# Nanobody mutations against RNA polymerase subunit omega

The target is DNA-directed RNA polymerase subunit omega from Lentisphaera.

Target sequence: MENSYIANALEVIGDKNVLVNLAAKRASQINKGDHPLIDTPRDAHNRPLVLSTLEIALIEIAEGKVTFEHIEA

Starting nanobody, numbered sequentially like the target: QVQLQESGGGLVQAGGSLRLSCAVSGSTSGIDTLDWYRQAPGKQRELVASLDSDGNTNYADSVKGRFTITRDNAKNTVYLQMNSLKPEDTAVYYCHALRRPKDISGLRLHYWGQGTQVTVSS

Predicted starting complex, target first:
């Protein structure tokens, strides 16, 4: 369920606006051909789930595999 | 795609030595640091040793003078030499790589191996 992906990632990031920006940026990289940092989750019949790049990015963030470092001016 | 595979863990007596290996494969360009982490039961995963692209190293205080991180570029392998092992070094050791994409400032991508168990008996 899409809501669980958002909730799990929000627990890690703590700010919805930061989460949306981070997830969107990561999804853009995956759309351009960067490899996902997760293995594709599987359904109850052991078939790979079909996930959007945004859903993949949210799972990556929730698992701590995508983080953001504030860069000093 | 970056893939990390650890090896070299096992059971060793206190005072002994082990060398962990991490084979790095796939698209390795853009890796900023290569690191070793460890996680003991009931504890948080902690950084043990770090090696950046300039060759600078950093170590946790608990392992300084006993552990050494090195890299063999010809073999695409990073090593952790562990000497004077203590029972408190018992943990699963994880290889970690950090990639910093240039197109998105501040973004950090973390790659992890599956871990190798090190058990130090007294």
């Amino acid at each position: 369920m899409e809501n669980s992906y958002i909730a799990n990632a929000l627990e890690v990031i703590g700010d919805k606006n930061v989460l949306v920006n981070l997830a969107a940026k990561r999804a853009s990289q995956i759309n351009k051909g960067d490899h996902p940092l997760i293995d594709t989750p599987r359904d109850a019949h052991n078939r790979p789930l079909v996930l959007s790049t945004l859903e993949i990015a949210l799972i990556e963030i929730a698992e701590g595999k995508v983080t953001f470092e504030h860069i000093e001016a | 795609q970056v893939q990390l595979q650890e090896s070299g863990g096992g059971l060793v007596q206190a005072g002994g030595s082990l060398r962990l290996s991490c084979a790095v494969s796939g698209s390795t360009s853009g890796i900023d640091t290569l690191d070793w982490y460890r996680q003991a039961p009931g504890k948080q995963r902690e950084l043990v040793a770090s090696l950046d692209s300039d060759g600078n190293t950093n170590y946790a205080d608990s392992v300084k003078g006993r552990f050494t991180i090195t890299r063999d570029n010809a073999k695409n392998t990073v090593y952790l030499q562990m000497n004077s092992l203590k029972p408190e070094d018992t943990a699963v050791y994880y290889c970690h790589a950090l990639r910093r994409p240039k197109d998105i400032s501040g973004l950090r991508l973390h790659y992890w191996g599956q871990g190798t168990q090190v058990t130090v008996s007294s």

Every structure here, and every gain, loss or tie in binding, is a computed estimate and not a measurement.

## Step 1: Ile104→Val + Ser105→Pro

In the binder's CDR3, Ile104 rests against the target's Lys25 and Gln29, while Ser105 grazes its Phe68. Does Ile104→Val + Ser105→Pro compromise predicted binding relative to the starting sequence?

Result: No, it is a predicted improvement. Val104 keeps only Lys25, Pro105 brushes Phe68 and Ile71, and binder Arg100 loses its salt bridge to target Glu69. Proline may stiffen the loop favorably, though neither mutation is tested alone. This variant becomes the parent sequence.

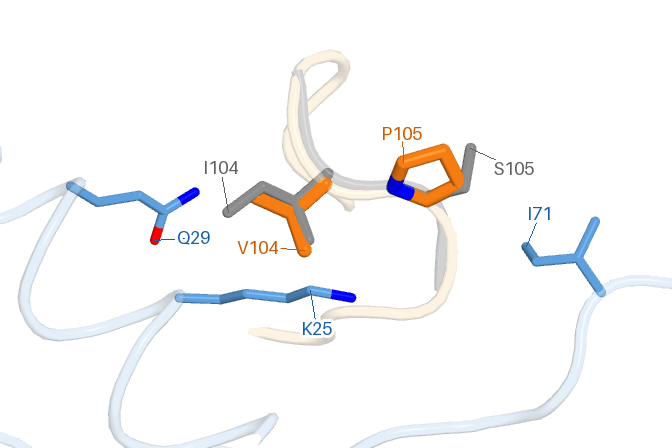
Ile104→Val + Ser105→Pro with target Lys25, Gln29 and Ile71; old side chains are gray, new ones orange and target residues blue. Dashes in these pictures mark polar contacts in a single prediction; the text counts only contacts that most of the models share.

## Step 2: Thr33→Ser + Arg99→Gln

Thr33 in CDR1 has no stable target contact; Arg99 in CDR3 forms a salt bridge with target Asp34. Which is predicted to bind more strongly, Thr33→Ser + Arg99→Gln or the parent sequence?

Result: The parent sequence does, and is kept. Neither new residue engages the target steadily. Removing the charge opposite Asp34 is a plausible cause.

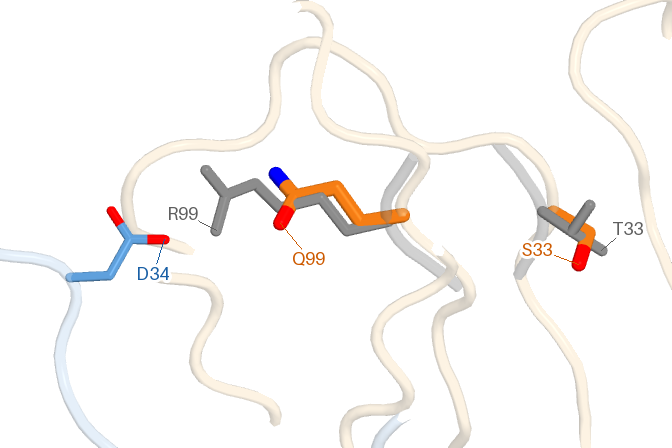
Thr33→Ser + Arg99→Gln, with target Asp34.

## Step 3: Pro105→Ile + Leu109→Trp

In CDR3, Pro105 skims target Phe68 and Ile71, and Leu109 lies against target Arg26, Leu37 and Val66. Could you tell me whether Pro105→Ile + Leu109→Trp improves predicted affinity?

Result: No, predicted affinity drops sharply, and the pair is discarded. The variant cannot be placed reliably on the target, so its contacts are unknown. Tryptophan may be too bulky for leucine's site.

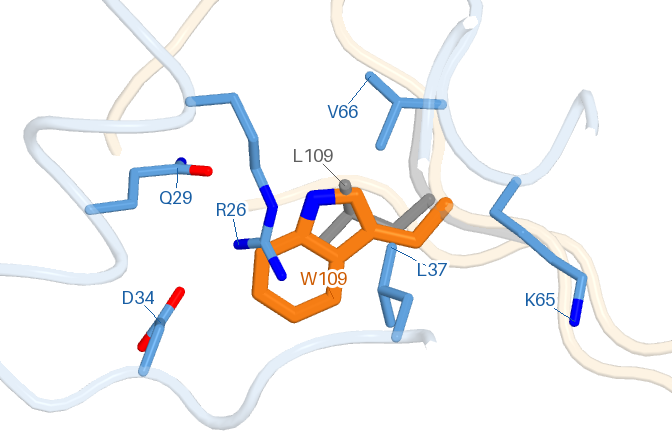
Leu109→Trp, with target Arg26, Leu37 and Val66.

## Step 4: Gly106→His + Leu109→Ile

Gly106 in CDR3 makes a backbone hydrogen bond with target Glu69, and Leu109 touches target Arg26, Leu37 and Val66. Is the nanobody a worse predicted binder after Gly106→His + Leu109→Ile?

Result: Yes, it is predicted to bind far worse, so the parent sequence stays. His106 keeps the backbone bond and adds Phe68 and Ile71, but Ile109 holds only Leu37. Binder Arg100 regains Glu69, while binder Asp103 loses a hydrogen bond to target Gln29. The loop may need glycine's flexibility, leucine's reach, or both.

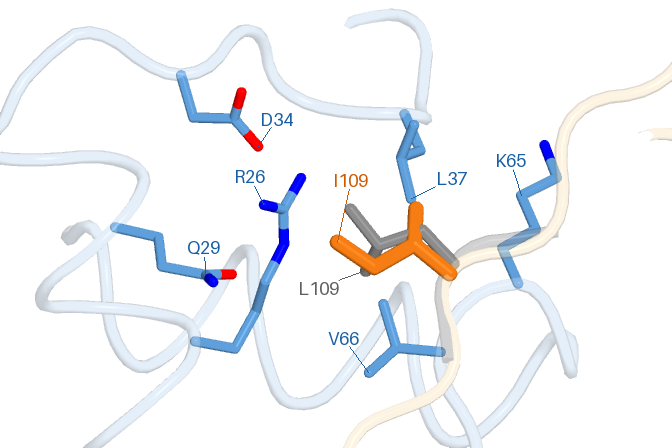
Leu109→Ile, with target Arg26, Leu37 and Val66.

## Step 5: Leu107→Ile + Leu109→Phe

Leu107 in CDR3 leans on target Leu22, and Leu109 on target Arg26, Leu37 and Val66. Does Leu107→Ile + Leu109→Phe leave predicted binding intact?

Result: No, it severely impairs predicted binding and is dropped. Both new residues keep the same partners, though binder Arg99 loses target Asp34. The contacts hardly explain so large a fall.

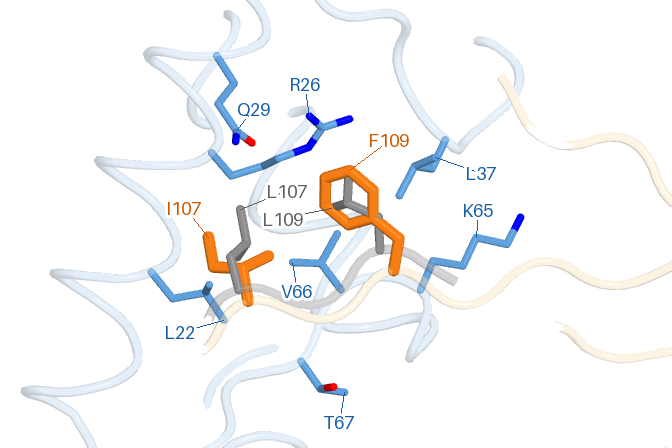
Leu107→Ile + Leu109→Phe, with target Leu22, Arg26, Leu37 and Val66.

## Step 6: Thr33→Ser + Pro101→Thr

Thr33 makes no lasting target contact, and Pro101 in CDR3 sits against target Gln29. What consequence does Thr33→Ser + Pro101→Thr have for predicted binding?

Result: Predicted binding becomes stronger, and both mutations are carried forward. Ser33 stays unengaged, Thr101 hydrogen-bonds to Gln29, and binder Asp103 settles against that same residue. A hydroxyl suits glutamine's amide, which may contribute. Binder Leu109 loses target Val66, and Arg99 loses target Asp34, so that salt bridge appears dispensable.

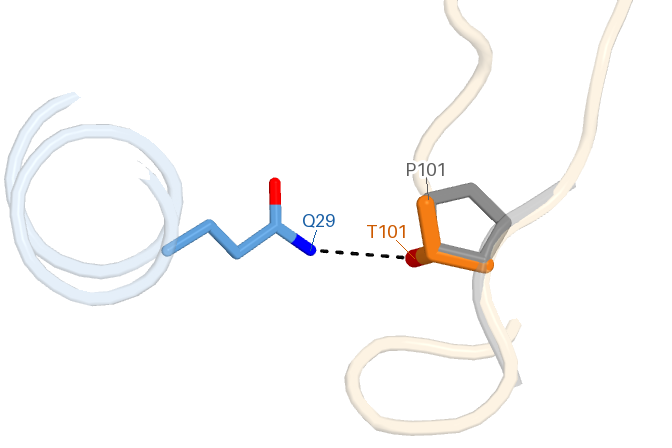
Pro101→Thr, with target Gln29.

## Step 7: Leu107→Met + Leu109→Ile

Leu107 now touches target Leu22, Arg26 and Val66, and Leu109 touches target Arg26 and Leu37. Does Leu107→Met + Leu109→Ile compromise predicted binding?

Result: No, it roughly matches the parent sequence in the prediction, and is not adopted. Met107 adds Lys25 and Gln29, Ile109 trades Arg26 for Val66, and Thr101 loses its bond to Gln29. Gains and losses may cancel.

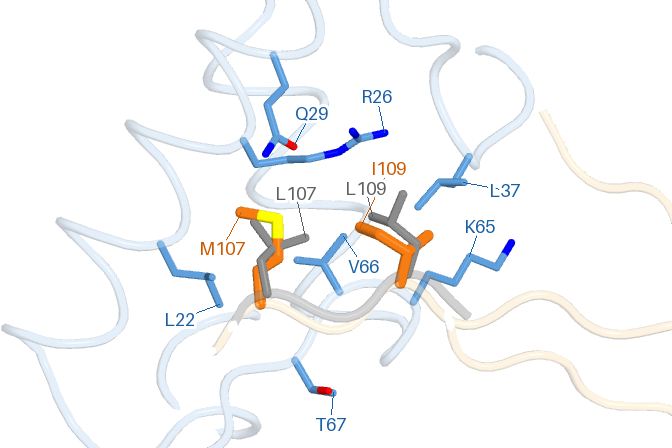
Leu107→Met + Leu109→Ile, with target Leu22, Arg26, Leu37 and Val66.

## Step 8: Asp52→Ser + Leu107→Met

Asp52 in CDR2 has no steady partner on the target; Leu107 meets target Leu22, Arg26 and Val66. Rank Asp52→Ser + Leu107→Met against the parent sequence: which has the stronger predicted binding?

Result: The variant appears stronger and becomes the parent sequence. Met107 again extends to Lys25 and Gln29, and Leu109 recovers Val66, though Thr101 loses its hydrogen bond. Long, flexible methionine probably fits well along the target's helix. Ser52 makes no stable contact, but an indirect contribution remains possible.

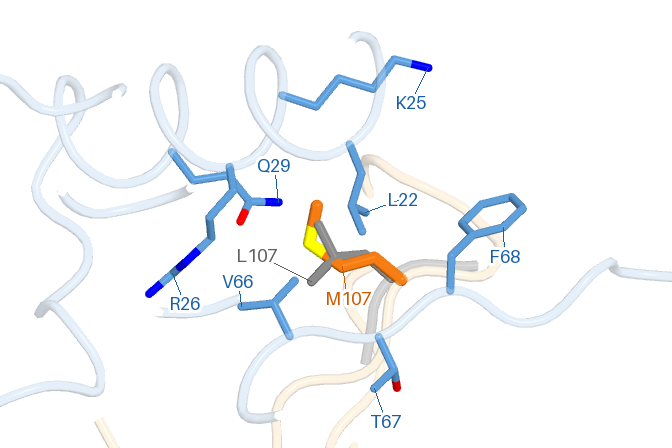
Leu107→Met, with target Leu22, Lys25, Arg26, Gln29 and Val66.

## Step 9: Arg108→Leu + Leu109→Tyr

Arg108 in CDR3 bonds to the backbone of target Thr67 and forms a salt bridge with target Glu69; Leu109 contacts target Arg26, Leu37 and Val66. Would you tell me whether Arg108→Leu + Leu109→Tyr improves predicted affinity?

Result: No, predicted affinity falls steeply, and neither is kept. Leu108 retains the backbone bond and rests on Glu69, but the salt bridge passes to binder Arg100. Tyr109 hydrogen-bonds to Gln29 and keeps only Leu37 of its old partners, suggesting that a large polar ring fits poorly.

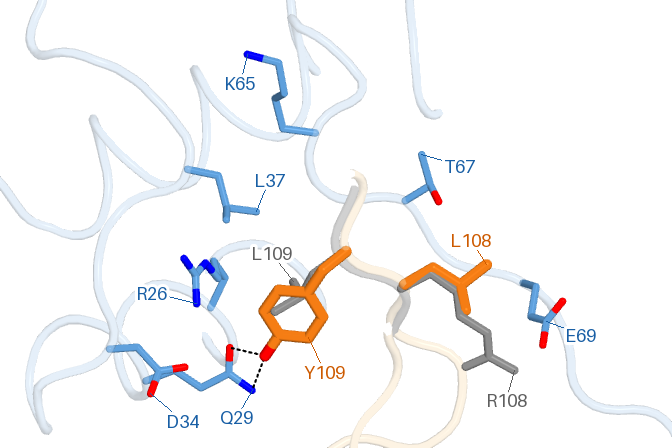
Arg108→Leu + Leu109→Tyr, with target Gln29, Leu37, Thr67 and Glu69.

## Step 10: Asp103→His + Leu109→Val

Asp103 in CDR3 lies against target Gln29 and hydrogen-bonds to it; Leu109 spans target Arg26, Leu37 and Val66. Is Asp103→His + Leu109→Val a worse predicted binder than the parent sequence?

Result: Yes, it is expected to bind worse and is set aside. His103 has no steady contact, and Val109, probably too short, reaches only Leu37. Either loss could be responsible.

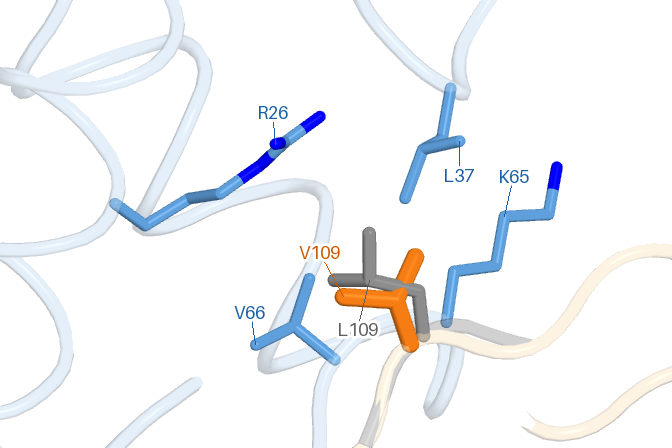
Leu109→Val, with target Arg26, Leu37 and Val66.

## Step 11: Asp103→Ser + His110→Tyr

Asp103 bonds to target Gln29. His110 in CDR3 lies over target Lys65 and Thr67, hydrogen-bonding to the former's backbone and to the latter. Does Asp103→Ser + His110→Tyr leave predicted binding intact?

Result: No, predicted binding is badly impaired, and the parent sequence stands. Tyr110 reproduces histidine's contacts, while Ser103 only grazes Gln29. The lost hydrogen bond may matter, but scarcely explains a drop this large.

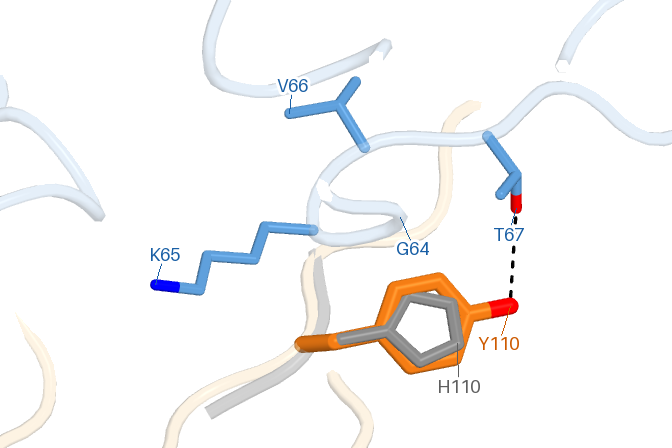
His110→Tyr, with target Lys65 and Thr67.

## Step 12: Thr101→Asn + Met107→Ser

Thr101 now just brushes target Gln29, while Met107 covers target Leu22, Lys25, Arg26, Gln29 and Val66. What does Thr101→Asn + Met107→Ser do to predicted binding?

Result: Predicted binding is essentially unchanged, and the parent sequence is retained. Asn101 hydrogen-bonds to Gln29, and Ser107 to the backbone of target Thr67. Binder Val104 and Trp112 pick up target Phe68 and Lys65 respectively, while Leu109 loses Arg26. The new contacts apparently make up for methionine's packing.

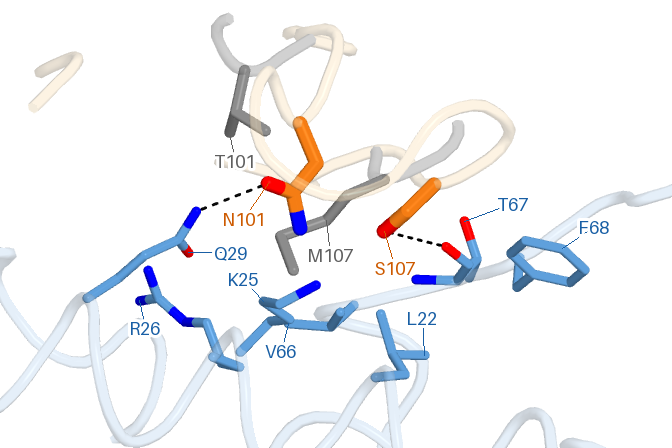
Thr101→Asn + Met107→Ser, with target Leu22, Gln29, Val66 and Thr67.

## Step 13: Thr101→Ile + Pro105→Asp

Thr101 and Pro105 lightly touch target Gln29 and Ile71, respectively. Does Thr101→Ile + Pro105→Asp compromise predicted binding?

Result: Yes, the prediction is weaker, and the pair is rejected. Ile101 still only skims Gln29, and Asp105 presses a charge against nonpolar Ile71. Binder Trp112 gains target Lys65, but Asp103 loses Gln29 and Met107 loses Val66, perhaps because the loop shifts without proline.

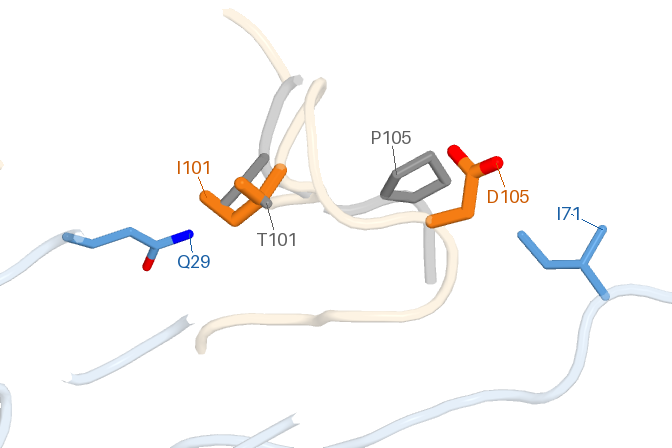
Thr101→Ile + Pro105→Asp, with target Gln29 and Ile71.

## Step 14: Thr101→Leu + Pro105→Ile

Again, Thr101 grazes target Gln29 and Pro105 grazes target Ile71. Which is predicted to bind more strongly, Thr101→Leu + Pro105→Ile or the parent sequence?

Result: The parent sequence does, and remains in place. Leu101 hardly meets Gln29, while Ile105 lies on target Asn21, Leu22 and Lys25. Trp112 again gains Lys65, and Asp103 again loses Gln29. This suggests that proline's shaping of the loop matters more than added packing, although position 101 also changes.

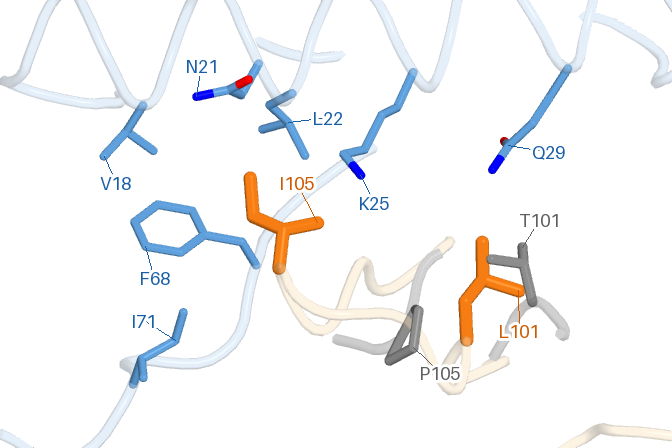
Thr101→Leu + Pro105→Ile, with target Asn21, Leu22, Lys25 and Gln29, the old binder overlaid on the new pose.

## Step 15: Asp103→Asn + Leu109→Phe

Asp103 rests on and bonds to target Gln29; Leu109 nestles against target Arg26, Leu37 and Val66. May I ask whether Asp103→Asn + Leu109→Phe improves predicted affinity?

Result: No, predicted affinity drops, and both are discarded. Asn103 keeps the hydrogen bond without the packing, and Phe109 keeps leucine's partners. Both phenylalanine variants fare poorly, hinting that a flat ring suits this site less well.

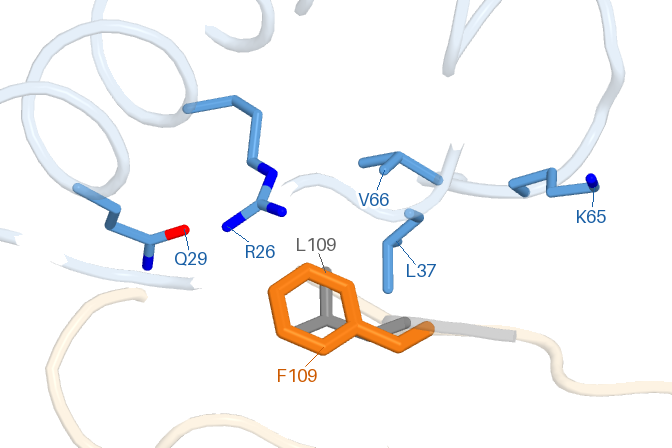
Leu109→Phe, with target Arg26, Leu37 and Val66.

## Step 16: Asn58→Lys + Thr101→Pro

Asn58 in CDR2 has no stable target contact, and Thr101 skims target Gln29. Is the nanobody a worse predicted binder after Asn58→Lys + Thr101→Pro?

Result: No, it is predicted to bind about the same, and the parent sequence stays. Lys58 is unengaged, Pro101 brushes Gln29, and Asp103 packs less against it. Threonine at 101 therefore seems inessential in this background.

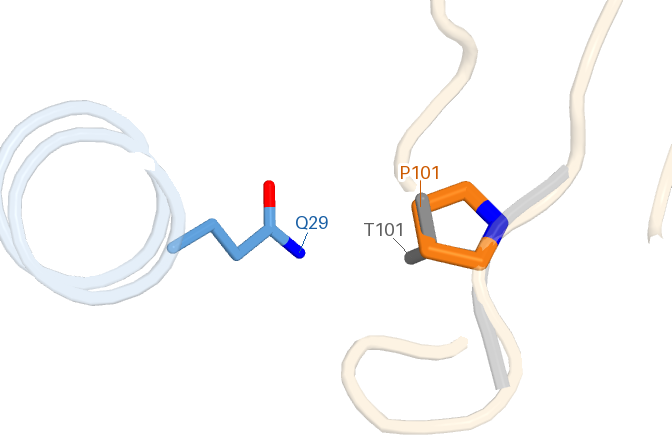
Thr101→Pro, with target Gln29.

## Step 17: Gly106→Trp + Met107→Asn

Gly106 pairs with the backbone of target Glu69, and Met107 stretches across target Leu22, Lys25, Arg26, Gln29 and Val66. Does Gly106→Trp + Met107→Asn leave predicted binding intact?

Result: No, predicted binding is far weaker, and the variant is abandoned. No trustworthy complex emerges. Since a polar residue at 107 was tolerated in step 12, bulk at 106 is the likelier cause.

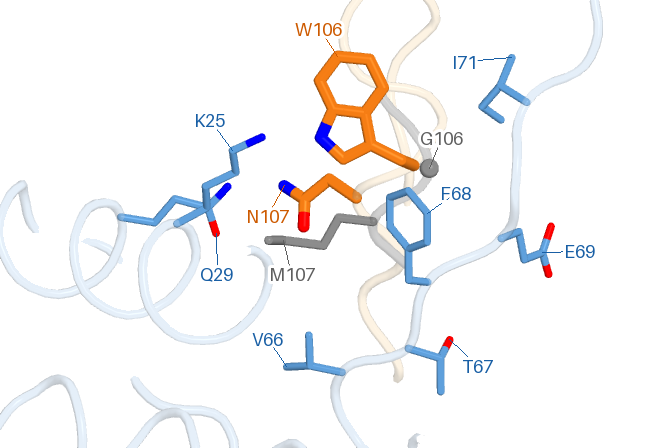
Gly106→Trp + Met107→Asn, with target Lys25, Gln29, Val66 and Glu69, the variant overlaid on the parent sequence's pose.

## Step 18: Arg108→Leu + Leu109→Val

Arg108 holds target Glu69 by a salt bridge and target Thr67 through the backbone; Leu109 touches target Arg26, Leu37 and Val66. What consequence does Arg108→Leu + Leu109→Val have for predicted binding?

Result: Predicted binding becomes weaker, and the pair is not kept. Leu108 preserves the backbone bond, Arg100 takes over the salt bridge, and Asp103 loses packing on target Gln29. Val109 again reaches only Leu37, so its shortness may contribute.

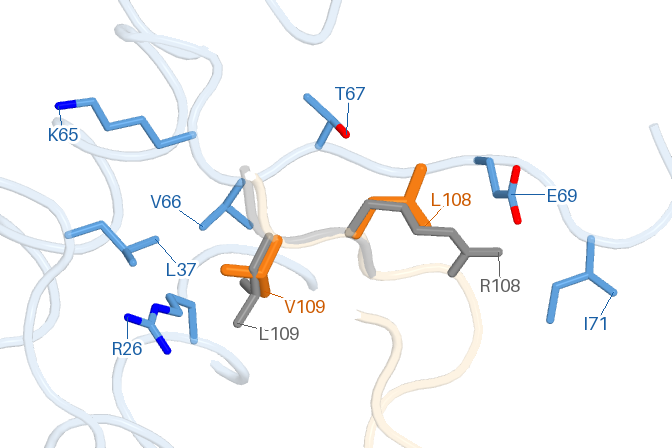
Arg108→Leu + Leu109→Val, with target Arg26, Leu37, Thr67 and Glu69.

## The final design

The best design is that of step 8, carrying Thr33→Ser + Asp52→Ser + Pro101→Thr + Ile104→Val + Ser105→Pro + Leu107→Met. It is predicted to bind far better than the start, with a confidently modelled interface.

Final sequence: QVQLQESGGGLVQAGGSLRLSCAVSGSTSGIDSLDWYRQAPGKQRELVASLSSDGNTNYADSVKGRFTITRDNAKNTVYLQMNSLKPEDTAVYYCHALRRTKDVPGMRLHYWGQGTQVTVSS

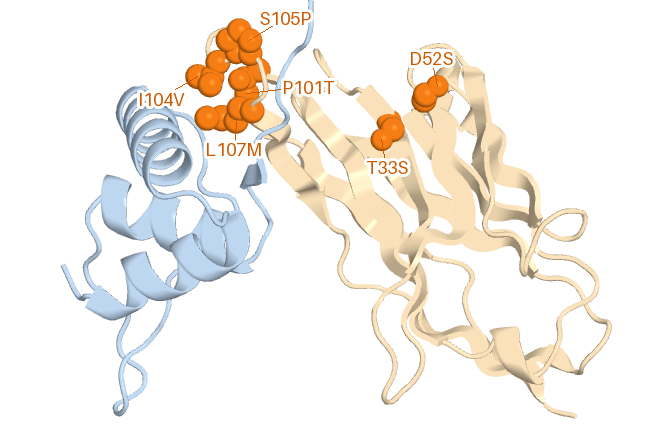
The final complex, target pale blue and binder pale orange, with side chains that differ from the start as orange spheres.

## What this target wants from a binder

The predictions favor a CDR3 that runs along the target's strand, with binder Gly106, Arg108 and His110 making backbone bonds to target Glu69, Thr67 and Lys65. Arg108 adds a positive charge opposite Glu69.

They also favor leucine at binder position 109, against target Arg26, Leu37 and Val66, with binder Tyr111 also on Leu37. Against the target's helix, they favor binder Val104 on Lys25, Asp103 bonded to Gln29, and a flexible Met107, although serine at 107 ties when paired with Asn101. Pro105 probably shapes the loop, while position 101 is more permissive.

Although mutations always come in pairs, the patterns argue against aromatic or shorter side chains at 109, bulk at 106, and replacing Asp103, Pro105 or Arg108.